# Redesigning a minibinder against a Bacillus methyl-accepting chemotaxis protein

A lone phenylalanine, the only aromatic residue of the site, sits near one end of a long helical surface rich in isoleucine, leucine and valine. That surface belongs to the target, a methyl-accepting chemotaxis protein from the Bacillus cereus group, possibly represented here by just one domain.

Target sequence: MGEKVTLVSDIAQIIKDISSQTNILSLNAAIEAARVGEHGRGFAVVAEEVRRLANNVEDAIKKINSNVESIVKGVATVNDVNKKLQEEVIDNQEKISKTMDKFEKIVN

The starting binder had 67 residues, forming two helices joined by a loop.

Starting sequence: MLENLRNILEILREISDRIQGVIKLAPPTSDPDYRPPSEAIIEFLEQKLEPLSTAIDAVEEEIEALS

In silico complex, binder last:
Amino acid sequence: MGEKVTLVSDIAQIIKDISSQTNILSLNAAIEAARVGEHGRGFAVVAEEVRRLANNVEDAIKKINSNVESIVKGVATVNDVNKKLQEEVIDNQEKISKTMDKFEKIVN
Amino acid sequence: MLENLRNILEILREISDRIQGVIKLAPPTSDPDYRPPSEAIIEFLEQKLEPLSTAIDAVEEEIEALS
Repeated sequence: MGEKVTLVSDIAQIIKDISSQTNILSLNAAIEAARVGEHGRGFAVVAEEVRRLANNVEDAIKKINSNVESIVKGVATVNDVNKKLQEEVIDNQEKISKTMDKFEKIVN
Repeated sequence: MLENLRNILEILREISDRIQGVIKLAPPTSDPDYRPPSEAIIEFLEQKLEPLSTAIDAVEEEIEALS
């Protein structure tokens, strides 16, 4: 359960790293494309696609964070249910033990 | 949780595909003294493909385990 949260957290960090570096590089690419003019036409295409990538990665971070939140809440719910079940098992075991003690005294 | 992992997998695959597409757009430079900014961008993106592929594989393994 915790390892699934760790996996998703690692993924969010990878996407965040890509986003921050891609934003910086896209700005530098746009500045350089403007400087080189007609000779940089092929480079201007790369710069524009890097900008589009940066926007897509930013949207992806939001979606991944939403999915991470859902996973974390689901894990917390399962843990709460497990705790309640353990308490019920312990309580039932105590009741059974007391009932069996009473039966043993009656027979003997 | 399976649906959330499938959503994450789709997002990762889309980002990987777009990164690979950008890498293929970069023309090689013919000027040995000029290093265009696209070279730095491509090098960065190439370096991120391996961690991204590892993340995709890890999510695929987790989905398989839950299926």

The structures and binding effects described here were computed, so they are plausible estimates rather than measurements. Each step mutated the parent, meaning the best binder up to that point, and was compared with it.

## Step 1: M1P/Y34S/E62I

Predicted affinity after M1P/Y34S/E62I stood below the parent's, and the mutations were dropped. The binder's N-terminal Met1 had rested on target Lys4 and Ile71, whereas proline only grazed Ile71. In the loop, Ser34 lost tyrosine's faint contact with target Val36. In helix 2, Ile62 reached target Leu7 but gave up glutamate's salt bridge to Lys4. The loosened hold around Lys4 may have mattered, although no single mutation could be blamed.

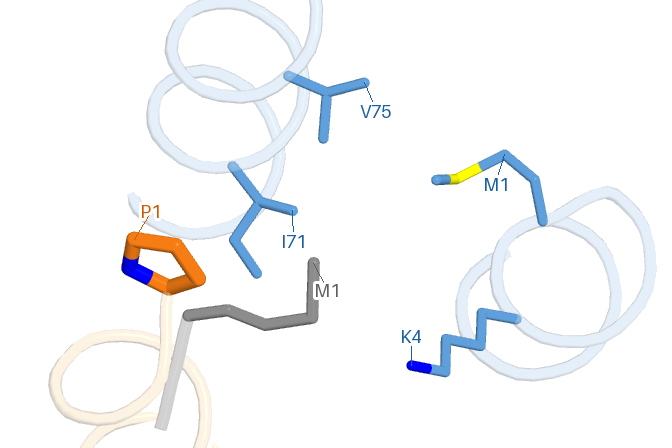
M1P near target Met1, Lys4, Ile71 and Val75, with the old side chain gray, the new one orange and target residues blue. Only one of the repeated predictions is pictured each time, with dashes for its possible hydrogen bonds; the discussion ignores those that don't recur across predictions.

## Step 2: V59L

V59L rendered the binder more potent in the prediction and was carried forward. From helix 2, valine had scarcely reached target Ile11, while the longer leucine packed against it, probably filling a hydrophobic gap. Nearby, binder Ile8 traded target Ile11 for Ile64.

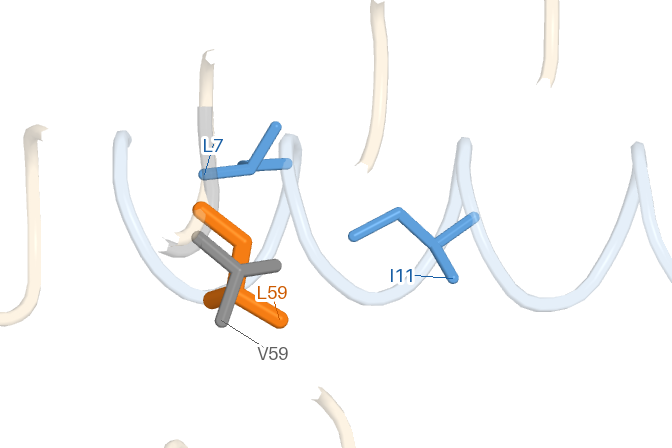
V59L with target Leu7 and Ile11.

## Step 3: N4G/L25N/Y34Q

N4G/L25N/Y34Q appeared to impair predicted binding severely, and the parent was retained. The binder's Asn4 had hydrogen-bonded to target Asn67 and touched Ile71, its Leu25 had lain against target Glu49, and its Tyr34 against target Phe43. The variant could not be placed reliably on the target, so its contacts were unknown. Glycine's poor helix propensity and the loss of hydrophobic and aromatic surface were all possible causes.

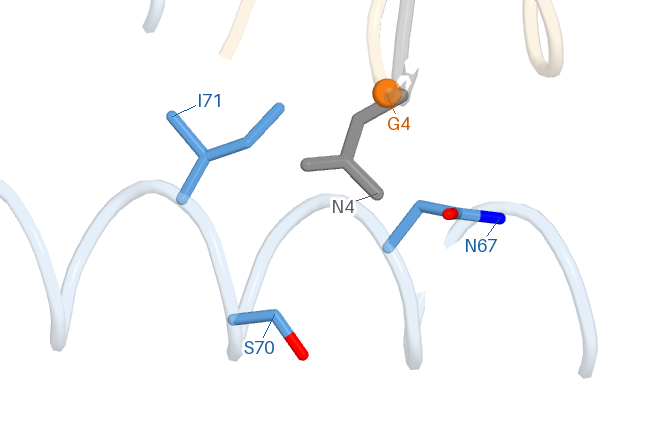
N4G with target Asn67, Ser70 and Ile71.

## Step 4: R18F

The R18F variant's modelled engagement with the target faded, so arginine stayed. In helix 1, Arg18 had packed against target Leu53 and hydrogen-bonded to Asn56. Phenylalanine kept Leu53 and added target Arg52, but could not make the hydrogen bond. This partly polar patch seemed to suit a flexible side chain with a polar tip better than a ring.

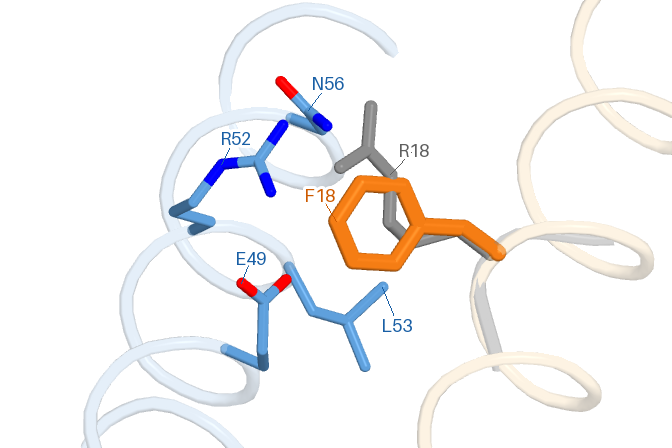
R18F with target Glu49, Arg52, Leu53 and Asn56.

## Step 5: L12T

Computed affinity after L12T rose above the parent's, and threonine was adopted. Leu12 in helix 1 had touched target Ile11 and Ile15, while threonine touched only Ile11. Along helix 2, however, binder Ile41, Leu52 and Leu59 picked up target Thr22, Ile14 and Leu7, respectively, as binder Phe44 left target Leu25. The smaller side chain may have let the helices settle differently, since its own contacts did not explain the gain.

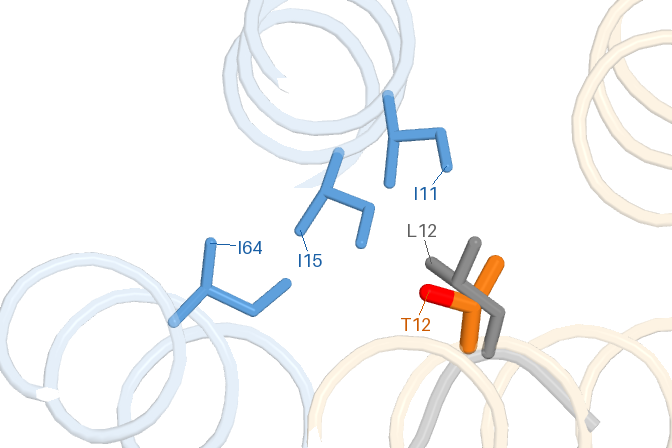
L12T with target Ile11, Ile15 and Ile64.

## Step 6: N7H/F44N/E62F

N7H/F44N/E62F made the binder far less potent in the prediction and was discarded. The binder adopted a different pose, in which His7 lacked asparagine's hydrogen bond to target Asn67 and only brushed Ala60. Asn44 met target Leu25, where phenylalanine had covered Ile18 and Gln21. Phe62 lay on target Leu7, Val8 and Ile11, without the Lys4 salt bridge. The lost polar pairings may have helped fix the binder's register, but their role could not be separated from that of Phe44.

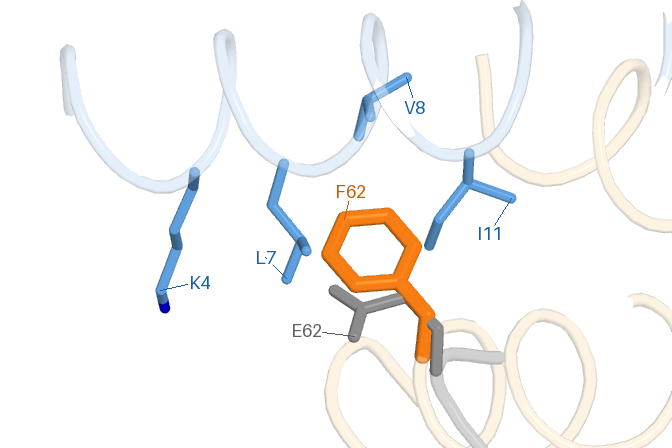
E62F with target Lys4, Leu7, Val8 and Ile11, the old binder being superimposed on the new pose.

## Step 7: I19M/P37A/A55L

I19M/P37A/A55L appeared to improve predicted binding, and all three mutations entered the parent. In helix 1, Met19 kept isoleucine's contact with target Leu53 and also reached Ile18. Early in helix 2, Ala37 retained target Phe43 but lost proline's contacts with Ala29 and Glu32. Leu55 spread over target Leu7, Asp10 and Ile11, where alanine had met only Ile11. Longer nonpolar side chains plausibly suited this aliphatic surface, though the credit belonged to the set.

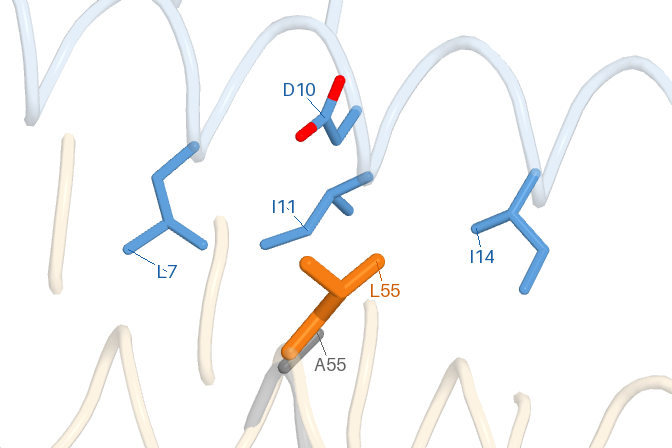
A55L with target Leu7, Asp10, Ile11 and Ile14.

## Step 8: D31E

The D31E variant's predicted engagement remained steady, and the parent stood. Neither acid at this loop position made lasting contact with the target. Elsewhere, binder Arg18 gained a salt bridge to target Glu49 amid small packing shifts, with no net benefit.

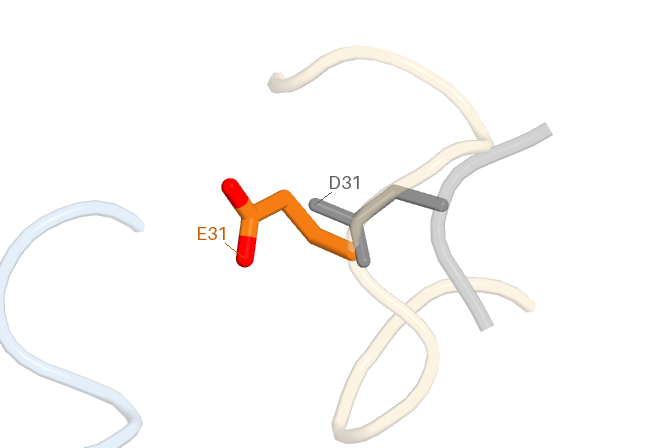
D31E, with no target residue close enough to be drawn.

## Step 9: T29V

Expected affinity after T29V was about level with the parent's, so threonine stayed. Valine replaced a hydroxyl with a methyl group in the loop, but neither residue held on to the target, which probably made the swap immaterial.

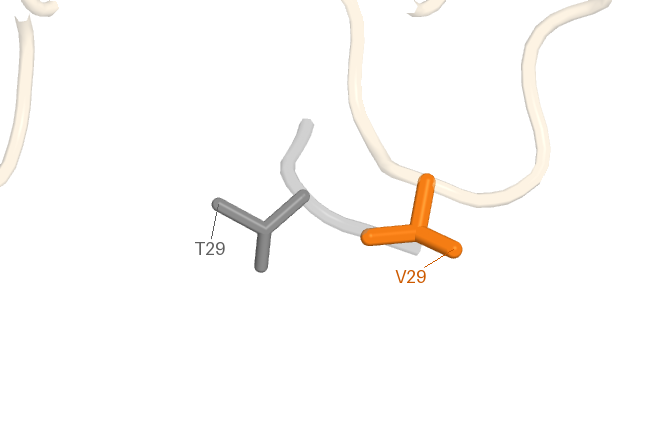
T29V, with no target residue near enough to show.

## Step 10: I15K/Y34F/A40Q

I15K/Y34F/A40Q left the binder much less potent in the prediction and was rejected. Binder Ile15, in the middle of helix 1, had packed against target Asn56, Val57 and Ala60. The loop's Tyr34 had lain on target Gly40 and Phe43, and Ala40 in helix 2 had grazed target Leu25. No trustworthy complex emerged for the variant. Burying a lysine charge against valine and alanine was a reasonable suspect, but it was not tested alone.

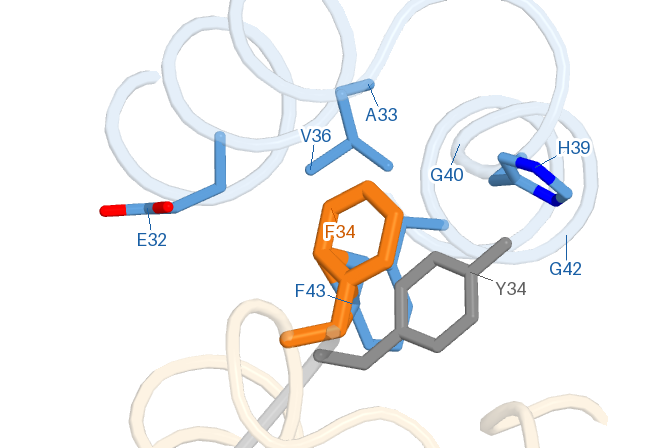
Y34F with target residues including Val36, His39, Gly40 and Phe43.

## Step 11: P51I/A58I

P51I/A58I appeared to strengthen modelled binding, and the pair was kept. Pro51 had packed on target Ile14, while isoleucine touched Ile14 and Ile18 only lightly. Ile58 met target Leu7, as alanine had. Elsewhere, binder Pro27 gained target Val46, and binder Ile8 and Thr12 lost Ile11. These contacts gave no clear explanation. Removing a proline from within helix 2 may have regularized it, or the larger residue at 58 may have covered Leu7 better.

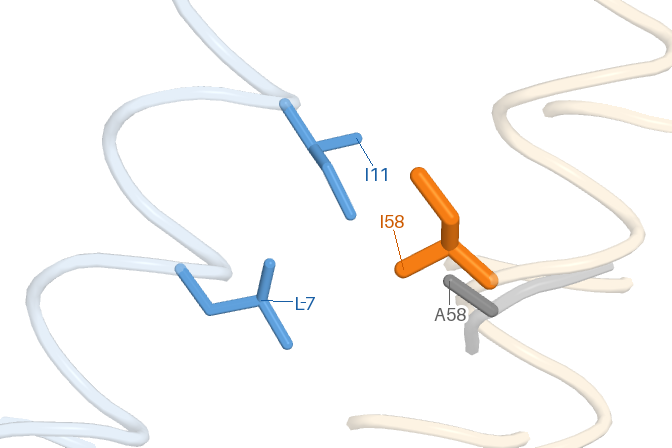
A58I with target Leu7 and Ile11.

## Step 12: L52N

The L52N variant's computed engagement fell sharply, and leucine was retained. From the middle of helix 2, Leu52 had packed against target Ile18, which asparagine hardly reached. This lone mutation suggested that the position needed hydrophobic bulk, because an amide is costly to bury without a hydrogen-bonding partner.

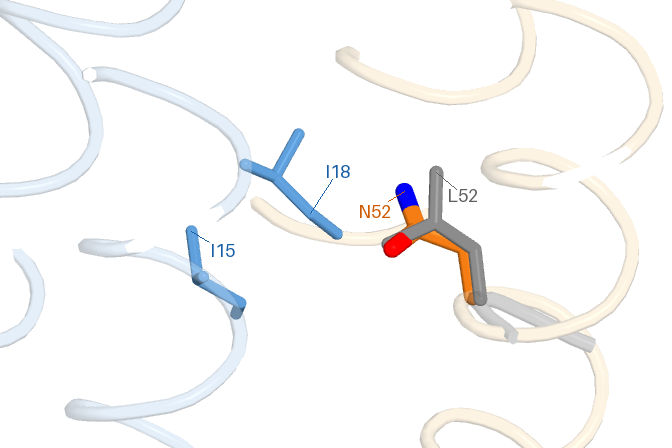
L52N with target Ile15 and Ile18.

## Step 13: R18K/I41F/L55I

Predicted affinity after R18K/I41F/L55I stood below the parent's, and the set was abandoned. Lys18 touched target Asn56 as arginine had, and Ile55 kept leucine's contacts with target Ile11, Ile14 and Ile15. Phe41 kept target Leu25 and Phe43 but exchanged Val50 for Ala29. The ring may have fitted less well than isoleucine, although such similar contacts left the cause unresolved.

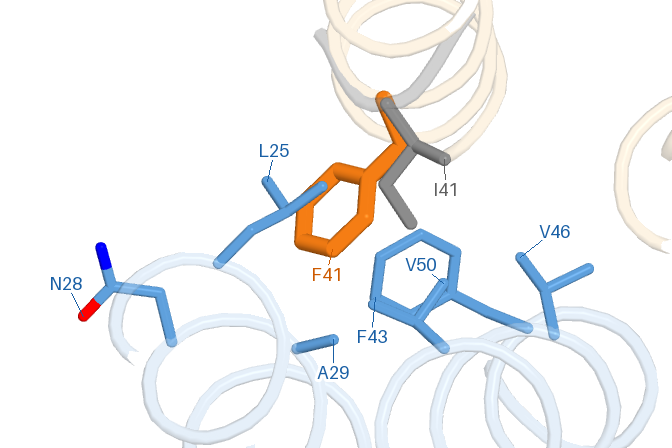
I41F with target residues including Leu25, Ala29, Phe43 and Val50.

## Step 14: A65E

A65E rendered the binder neither more nor less potent in the prediction and was not adopted. Near the end of helix 2, alanine had made no lasting contact, whereas glutamate formed a salt bridge with target Lys4. Binder Pro27 meanwhile lost target Val46. With binder Glu62 already paired to that lysine, another exposed charge probably added little.

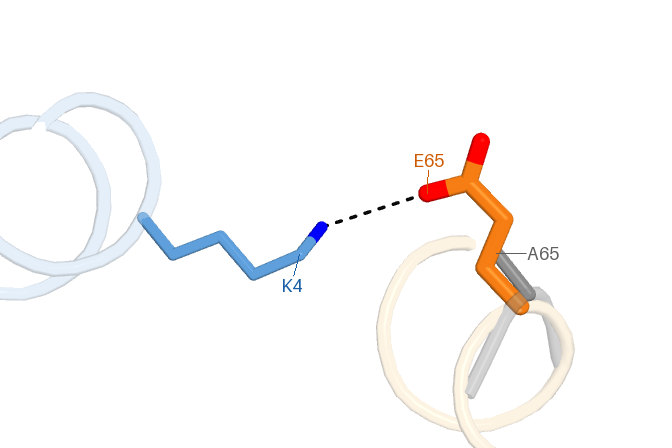
A65E with target Lys4.

## Step 15: M1Y/I15T

M1Y/I15T appeared to impair predicted binding heavily, and the parent was unchanged. Binder Met1 had packed on target Lys4 and Ile71, and binder Ile15 on target Ala60. The variant had no dependable pose. As in step 10, a more polar residue at 15 accompanied a large loss, but the bulky tyrosine could also have contributed.

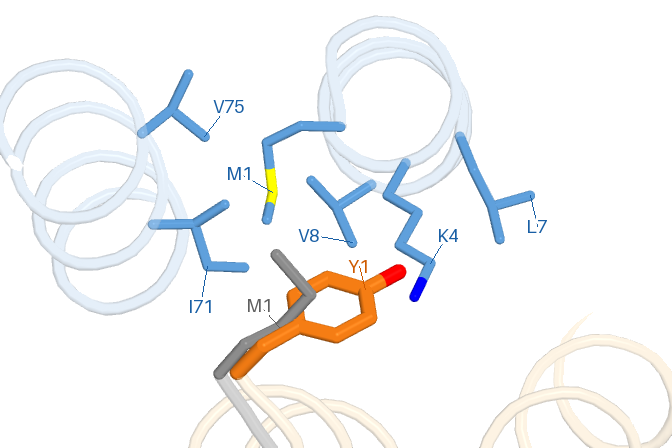
M1Y with target residues including Lys4, Val8, Ile71 and Val75.

## Step 16: E43D

The E43D variant's predicted engagement held steady, and glutamate stayed. Neither residue at this helix 2 position kept contact with the target, so shortening the acid probably left the interface undisturbed.

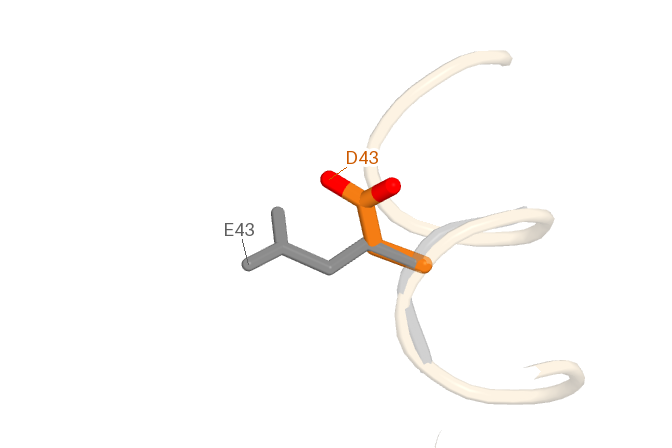
E43D, with no target residue within drawing range.

## The resulting design

The best design came from step 11 and carried L12T/I19M/P37A/P51I/A55L/A58I/V59L. Its predicted binding was far better than that of the start, and its interface was modelled with confidence.

Final sequence: MLENLRNILEITREISDRMQGVIKLAPPTSDPDYRPASEAIIEFLEQKLEILSTLIDILEEEIEALS

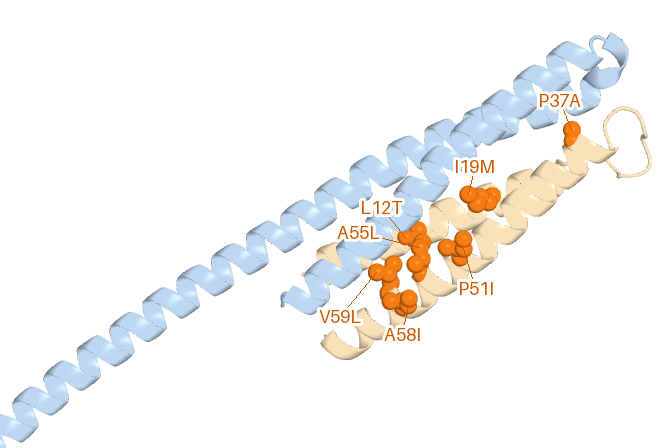
The final complex, with the target pale blue, the binder pale orange and side chains that differ from the start as orange spheres.

## What the predictions favored

Above all, the predictions favored aliphatic side chains along the target's Leu7, Ile11, Ile14, Ile15 and Ile18. Single mutations supported leucine at binder positions 52 and 59, and the smaller threonine at 12. Met19, Ala37, Ile51, Leu55 and Ile58 were supported only in combination. In helix 1, binder Ile8, Ile11 and Ile15 covered the target's Ala60 and Ile64 region, while binder Tyr34, Ala37 and Ile41 surrounded target Phe43.

Polar partners bordered this hydrophobic surface. Binder Asn4 and Asn7 bonded to target Asn67, binder Lys48 to target Gln21, and binder Glu62 to target Lys4. Arginine was preferred to phenylalanine at binder position 18, beside target Asn56.

The clearest change to avoid was a small polar residue at binder position 52. Polar residues at 15 and hydrophobic replacements for Glu62 also looked risky, though they were only tried alongside other mutations. Conservative swaps at 29, 31 and 43, and an extra salt bridge from 65, brought no predicted gain.